The target was a toxin from Methylopila, possibly a single domain of it, with the sequence: MAYRTTAAAKADLFALFRYGVENFGVAKADAYFSDLLDALDLVSDAPGVGVARPELDPPCRVLFHRLHAIYYGVESDGGVLILRVLHATRDWRRHL

The starting binder was a 119-residue nanobody: QVQLQESGGGLVQAGGSLRLSCAASGSLSSFFSVGWYRQAPGKLRELVAAIYFGGFTRYADSVKGRFTISRDNAKNTVYLQMNSLKAEDTAVYYCNARPFTRRSGSEYWGQGTQVTVSS

Here is the predicted structure of the unmutated complex.
Amino acid sequence: MAYRTTAAAKADLFALFRYGVENFGVAKADAYFSDLLDALDLVSDAPGVGVARPELDPPCRVLFHRLHAIYYGVESDGGVLILRVLHATRDWRRHL
Amino acid sequence: QVQLQESGGGLVQAGGSLRLSCAASGSLSSFFSVGWYRQAPGKLRELVAAIYFGGFTRYADSVKGRFTISRDNAKNTVYLQMNSLKAEDTAVYYCNARPFTRRSGSEYWGQGTQVTVSS
């Protein structure tokens, strides 16, 4: 089942790609972004791969892939909703 | 299901210009990138130009300075302006769109439009 994204997650993805283009050029940004989209597909295929974070609001699962944290929920029908895609709290995004 | 329809191909003399159009049946905002590939007989399909969400662009070295990719979101259409055409630009040009979610087919392709550059 394919995943869906919230408006906030879409904005996260746009900001991440823009940062990559501005700092590393469009070719590297495309490659990195495509790899991240593959991770979103993995989450859709195997929603249990992330760590449950029931204490968060909303309660969700989190998968760290490379230098990003993917926050997602699993819907009652088994579908995945990507809530946020945030860089890790390290400086990796400054040095990509 | 997204459909892509190319138009604007044809026969043109070297040094001339053509503008290709790729009309999408859905919103361009659903795509991470939309671009143009070309394939000459007996060769692999190669990237010509791409436009990404946010308006960033990429060009093959062989077309930089001669080709310009652009989009019109209101018309859900991506254009390739091809100037200073050369014989080596002769190929079938394909529109390609890559959606953000890629599970059910990571890319969409148009049927292709022939561009032939004569001397």

The site was largely helical. On the target, Phe14, Phe17, Val21, Val26, Phe33 and Leu37 formed a hydrophobic surface, accompanied by the acidic Asp30, Asp38, Asp41 and Asp45, with Ala2 and Tyr3 nearby. The nanobody, numbered sequentially rather than by an antibody scheme, engaged it through all three complementarity-determining regions (CDRs). All structures and effects on binding were computed, so they are plausible estimates and not measurements. Each round modified the parent, the best design up to that point.

Round 1 changed proline 99 to isoleucine in CDR3, and predicted binding was weaker. Proline had only grazed target Leu37, and isoleucine made no stable contact. Although binder Arg98 gained a hydrogen bond to target Ser34, losing the rigid proline may have loosened the loop.

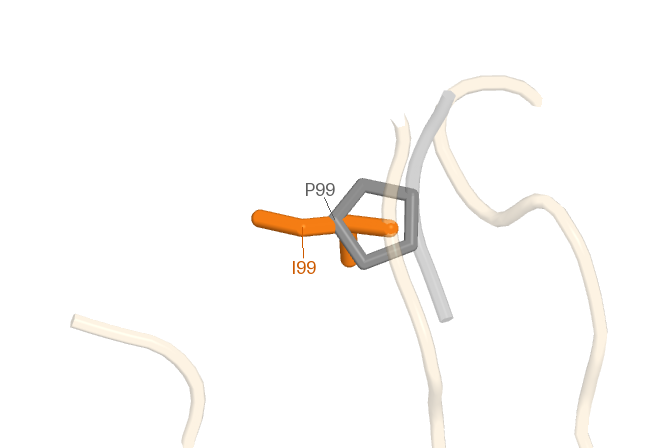
Proline 99 to isoleucine, with no target residue close enough to draw; close-ups show old side chains in gray, new ones in orange and target residues in blue. Dashes in these pictures mark polar contacts in a single prediction; only those that persist from model to model count as bonds in the text.

Following the mutation of arginine 58 to histidine in round 2, the complex showed essentially unchanged predicted binding. This CDR2 arginine lay against target Val26 and Ala27 and formed a salt bridge with Asp30. Histidine kept only the Val26 contact, suggesting that the bridge was dispensable here. The parent was retained.

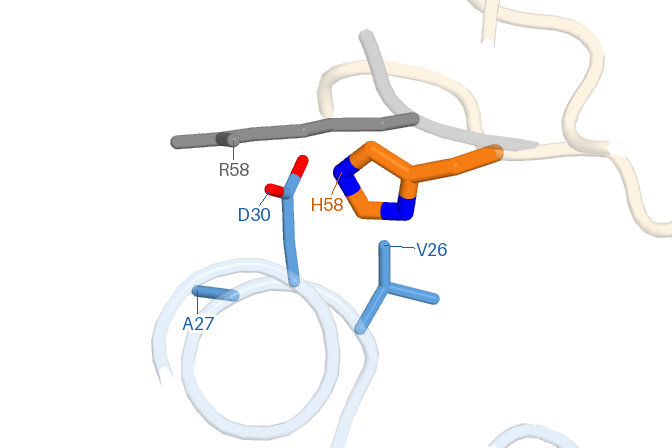
Arginine 58 to histidine beside target Val26, Ala27 and Asp30.

Round 3 changed threonine 101 to serine in CDR3, and the model indicated probably tighter binding. Threonine had rested on target Tyr3, whereas serine only brushed Ala2, Tyr3 and Asp41. The contacts did not explain the gain. This variant became the parent.

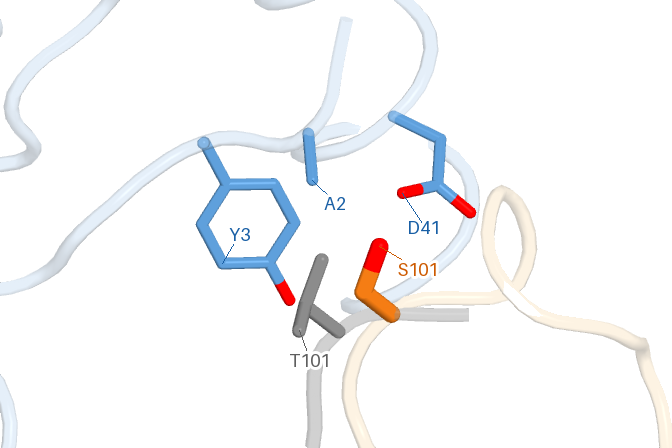
Threonine 101 to serine near target Ala2, Tyr3 and Asp41.

In round 4, changing phenylalanine 56 to glutamate was predicted to hurt binding severely. The CDR2 ring had covered target Phe17, Arg18 and Val21, and the variant could not be placed reliably. A negative charge may have been costly on this mostly hydrophobic patch.

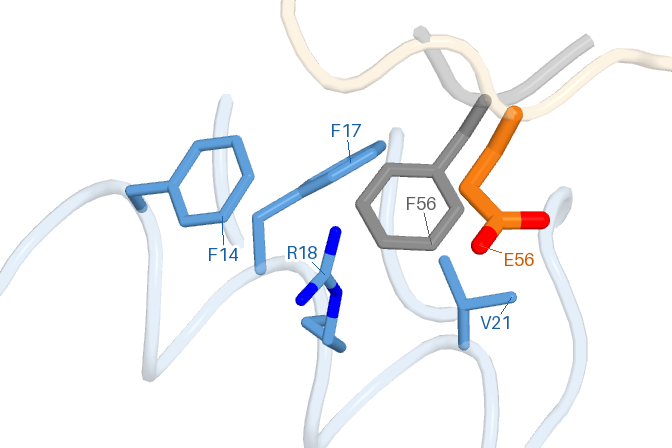
Phenylalanine 56 to glutamate near target Phe14, Phe17, Arg18 and Val21.

The round 5 variant, combining phenylalanine 32 to tyrosine with phenylalanine 56 to glutamine, was a stronger predicted binder than the parent. In CDR1, Tyr32 preserved the packing against target Phe17, Asp30, Phe33 and Leu37 and added hydrogen bonds to the side chain and backbone of Asp30. The neutral Gln56 still met target Phe17 and Val21. CDR3 exchanged two hydrogen bonds for one between its Ser101 and target Asp41. This round alone could not apportion credit, and both mutations were carried forward.

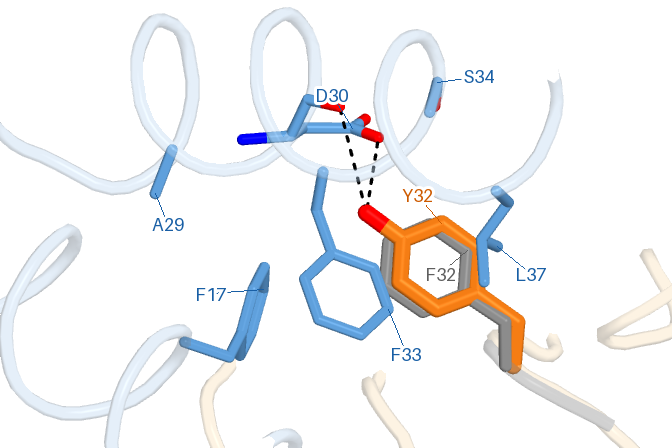
Phenylalanine 32 to tyrosine among target Phe17, Asp30, Phe33 and Leu37.

Predicted binding after round 6, glycine 54 to tryptophan, was much weaker. This CDR2 glycine lay just within reach of target Phe14, and its replacement left no credible pose. The large indole probably lacked room or distorted the loop.

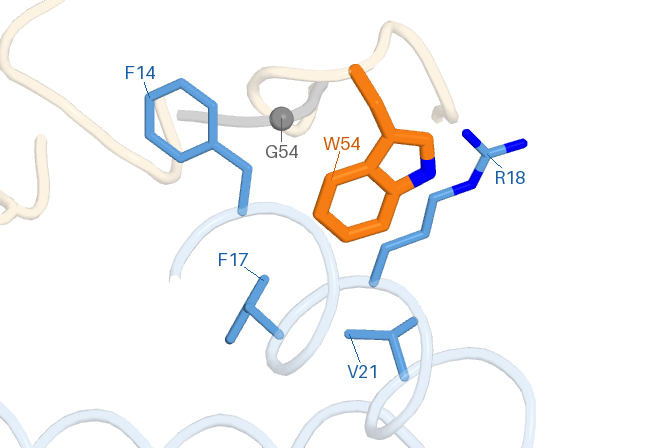
Glycine 54 to tryptophan near target Phe14, Phe17, Arg18 and Val21.

Following round 7, arginine 103 to valine, the modelled complex showed greatly impaired binding. The CDR3 arginine had contacted target Met1 and Ala2 and paired with Asp45, while valine scarcely reached Tyr3. Binder Tyr32 also lost its hold on target Asp30, suggesting that the long, charged side chain had helped position the whole nanobody.

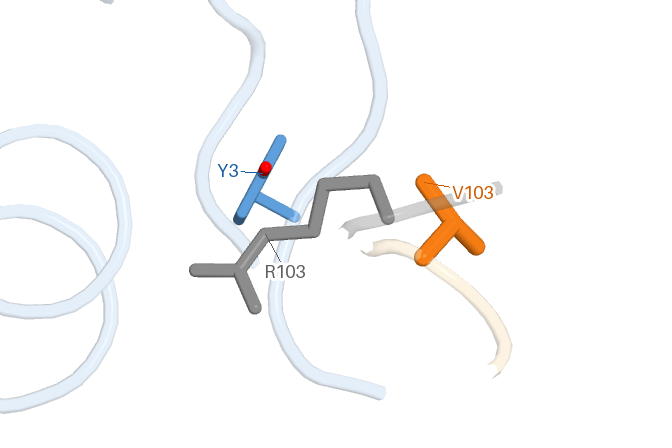
Arginine 103 to valine near target Tyr3, with the old binder laid onto the new pose.

Round 8 paired tyrosine 32 to serine with tyrosine 52 to arginine, and the prediction was for far looser binding. Both rings had packed against target Phe17 and hydrogen-bonded to Asp30. No dependable pose remained, plausibly because this aromatic cover was gone, though neither mutation could be singled out.

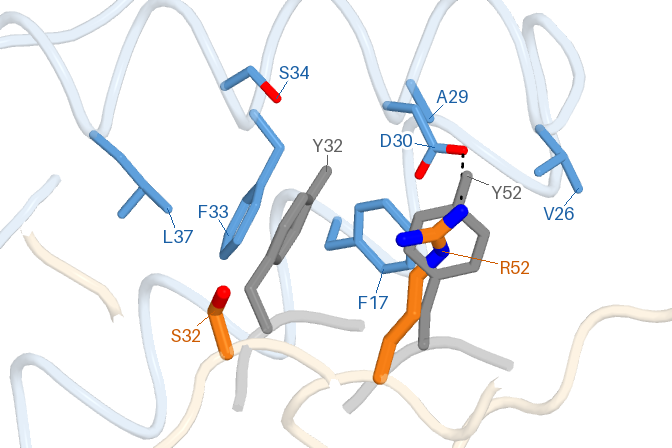
Tyrosine 32 to serine and tyrosine 52 to arginine around target Phe17, Val26, Asp30 and Phe33.

In round 9, glutamine 56 to glutamate together with serine 101 to asparagine was predicted to hurt binding badly. Glu56 kept its packing and gained a salt bridge with target Arg18, but Asn101 lost the hydrogen bond to target Asp41, and binder Tyr32 lost several contacts. Either mutation could have been responsible, although glutamate had already fared poorly alone.

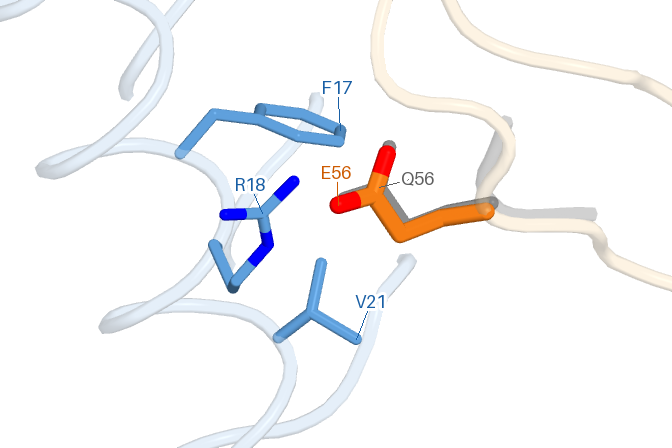
Glutamine 56 to glutamate beside target Phe17, Arg18 and Val21.

The round 10 variant, arginine 102 to lysine, was about equal to the parent in predicted binding. Both CDR3 residues formed a salt bridge with target Asp38 and a backbone hydrogen bond to Asp41, so either positive side chain appeared adequate. Arginine was kept.

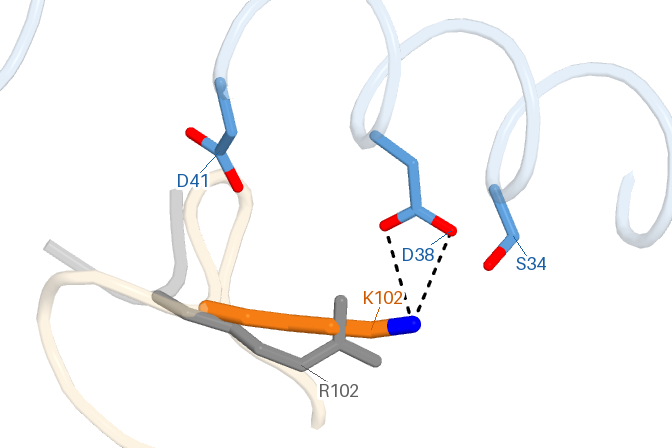
Arginine 102 to lysine near target Ser34, Asp38 and Asp41.

Computed binding after round 11, arginine 98 to histidine with phenylalanine 100 to tyrosine, was far weaker. In CDR3, His98 gave up the salt bridge to target Asp30 and found no lasting replacement. Tyr100 stayed on target Phe33 and made a backbone hydrogen bond to Tyr3, but left Leu37. The lost charge pairing was a plausible cause, though it was not tested separately.

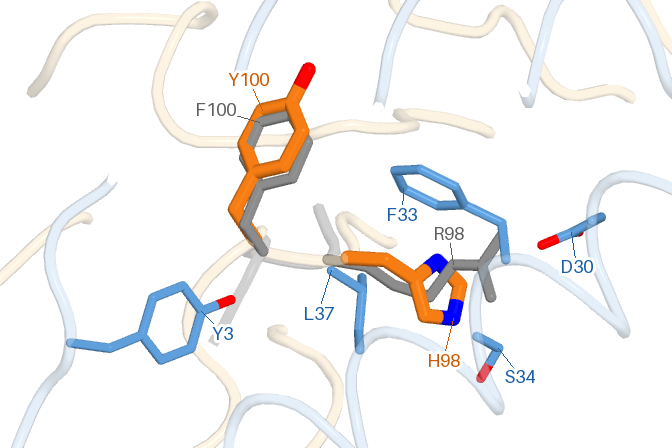
Arginine 98 to histidine and phenylalanine 100 to tyrosine near target Tyr3, Asp30, Phe33 and Leu37.

Following round 12, tyrosine 32 to serine with serine 101 to leucine, the complex showed severely impaired predicted binding, and its arrangement was uncertain. Serine could not supply the ring's packing against target Phe17, Phe33 and Leu37, nor could leucine's side chain hydrogen-bond to Asp41. Either loss might have sufficed.

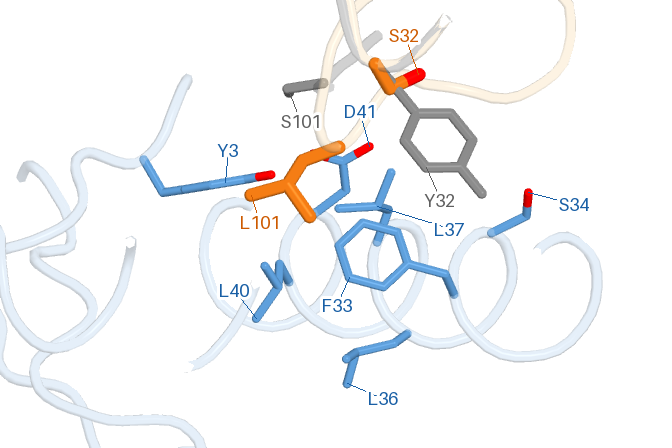
Tyrosine 32 to serine and serine 101 to leucine near target Phe33, Leu37 and Asp41, with the variant laid onto the earlier pose.

Round 13 changed arginine 58 to methionine, and the model pointed to much looser binding. Methionine lay against target Val21 and Val26 without the bridge to Asp30, and binder Tyr32 slipped from target Phe17 and partly from Asp30. Since histidine had lost the same bridge harmlessly in an earlier parent, that loss alone was an insufficient explanation. A hydrophobic side chain here may have shifted the pose.

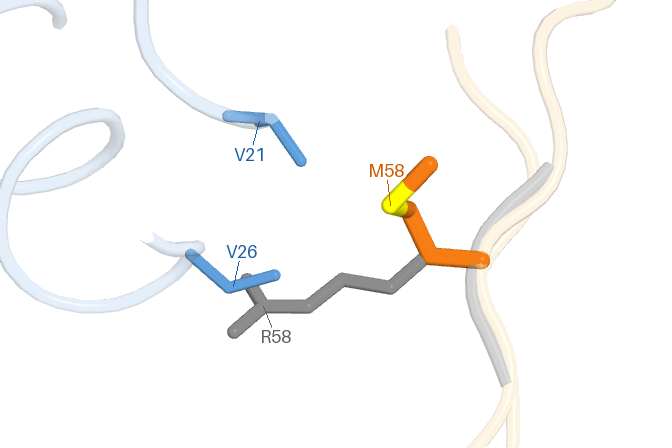
Arginine 58 to methionine beside target Val21 and Val26, with the old binder laid onto the new pose.

In round 14, tyrosine 32 to isoleucine with arginine 58 to lysine was expected to hurt binding greatly. No convincing complex emerged. Lysine conserved the charge that had paired with target Asp30, which made the loss of the flat ring against Phe17 and Phe33 the likelier, but unproven, cause.

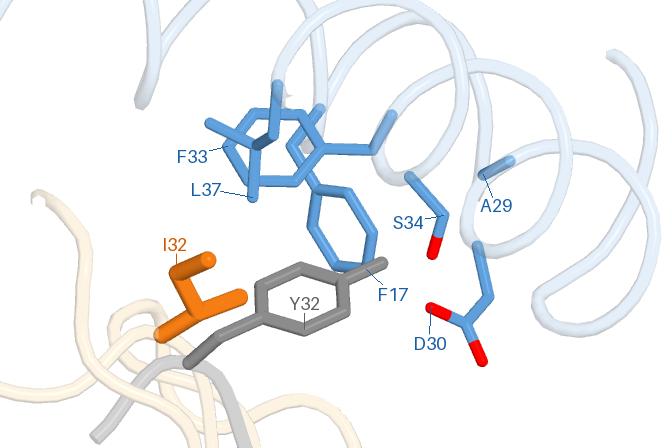
Tyrosine 32 to isoleucine among target Phe17, Asp30, Phe33 and Leu37.

The round 15 variant, tyrosine 32 to phenylalanine, was a stronger predicted binder and became the parent. The ring kept its packing while losing both hydrogen bonds to target Asp30, and binder Arg98 gained one to target Ser34. The hydroxyl perhaps cost more to bury than its bonds repaid. This reversion also indicated that the gain in round 5 had come from Gln56.

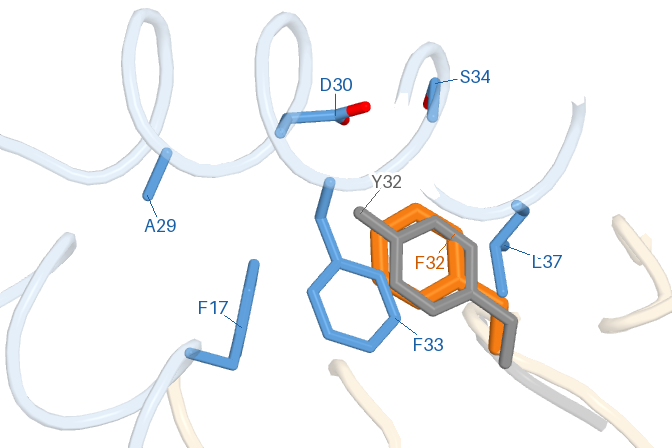
Tyrosine 32 to phenylalanine among target Phe17, Asp30, Phe33 and Leu37.

Predicted binding after round 16, phenylalanine 53 to arginine with serine 101 to threonine, was much weaker, with no reliable pose. Binder Phe53 in CDR2 had nestled among target Phe14, Phe17 and Phe33, a presumably poor environment for a charge. Threonine, replacing the serine bonded to target Asp41, undid an earlier gain and may have contributed.

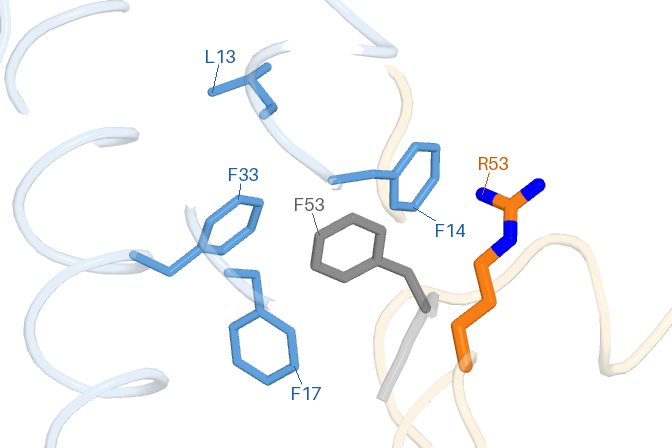
Phenylalanine 53 to arginine among target Leu13, Phe14, Phe17 and Phe33.

Following round 17, tyrosine 52 to valine, the complex showed sharply impaired predicted binding and could not be modelled with confidence. This CDR2 tyrosine had spanned target Phe17 and Val26 while hydrogen-bonding to Asp30. Valine presumably lacked both the reach and the polar group to do so.

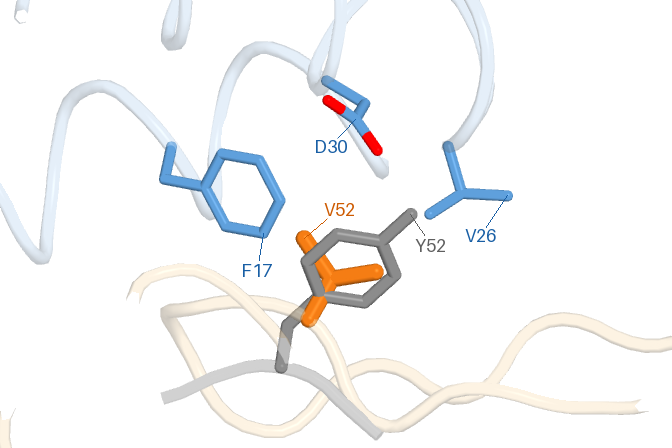
Tyrosine 52 to valine near target Phe17, Val26 and Asp30, with the variant laid onto the earlier pose.

Round 18 applied glycine 54 to tryptophan to the current parent, and predicted binding was far looser. As before, no trustworthy pose was found, consistent with limited space beside target Phe14.

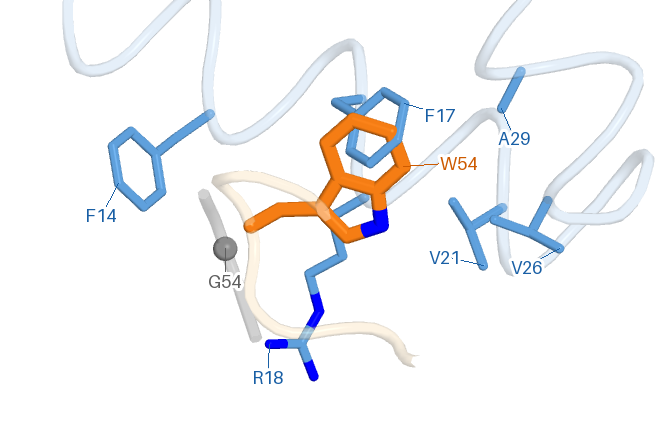
Glycine 54 to tryptophan near target Phe14, Phe17, Arg18 and Val21, with the variant laid onto the earlier pose.

The best design was that of round 15, which differed from the start by phenylalanine 56 to glutamine and threonine 101 to serine. It was predicted to bind far better than the start, with moderate confidence in its interface.

Its sequence was: QVQLQESGGGLVQAGGSLRLSCAASGSLSSFFSVGWYRQAPGKLRELVAAIYFGGQTRYADSVKGRFTISRDNAKNTVYLQMNSLKAEDTAVYYCNARPFSRRSGSEYWGQGTQVTVSS

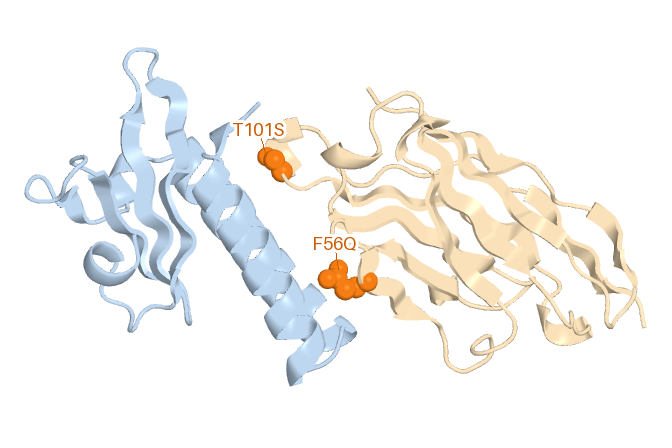
The final complex, with the target in pale blue, the binder in pale orange and the side chains differing from the start as orange spheres.

Overall, the predictions favored aromatic residues over the target's hydrophobic surface around Phe17 and Phe33, namely binder Phe32, Tyr52, Phe53 and Phe100, although the last two were only changed in combination. Along the target's acidic residues they favored positive side chains: binder Arg58 and Arg98 at Asp30, arginine or lysine 102 at Asp38, and Arg103 at Asp45, with histidine tolerated at 58 in the starting design. They also preferred a neutral glutamine at binder position 56, a small serine at 101, and the retention of Gly54 and Pro99. They argued against non-aromatic residues at 32 or 52, bulk at 54, glutamate at 56, and hydrophobic replacements for the arginines at 58 and 103.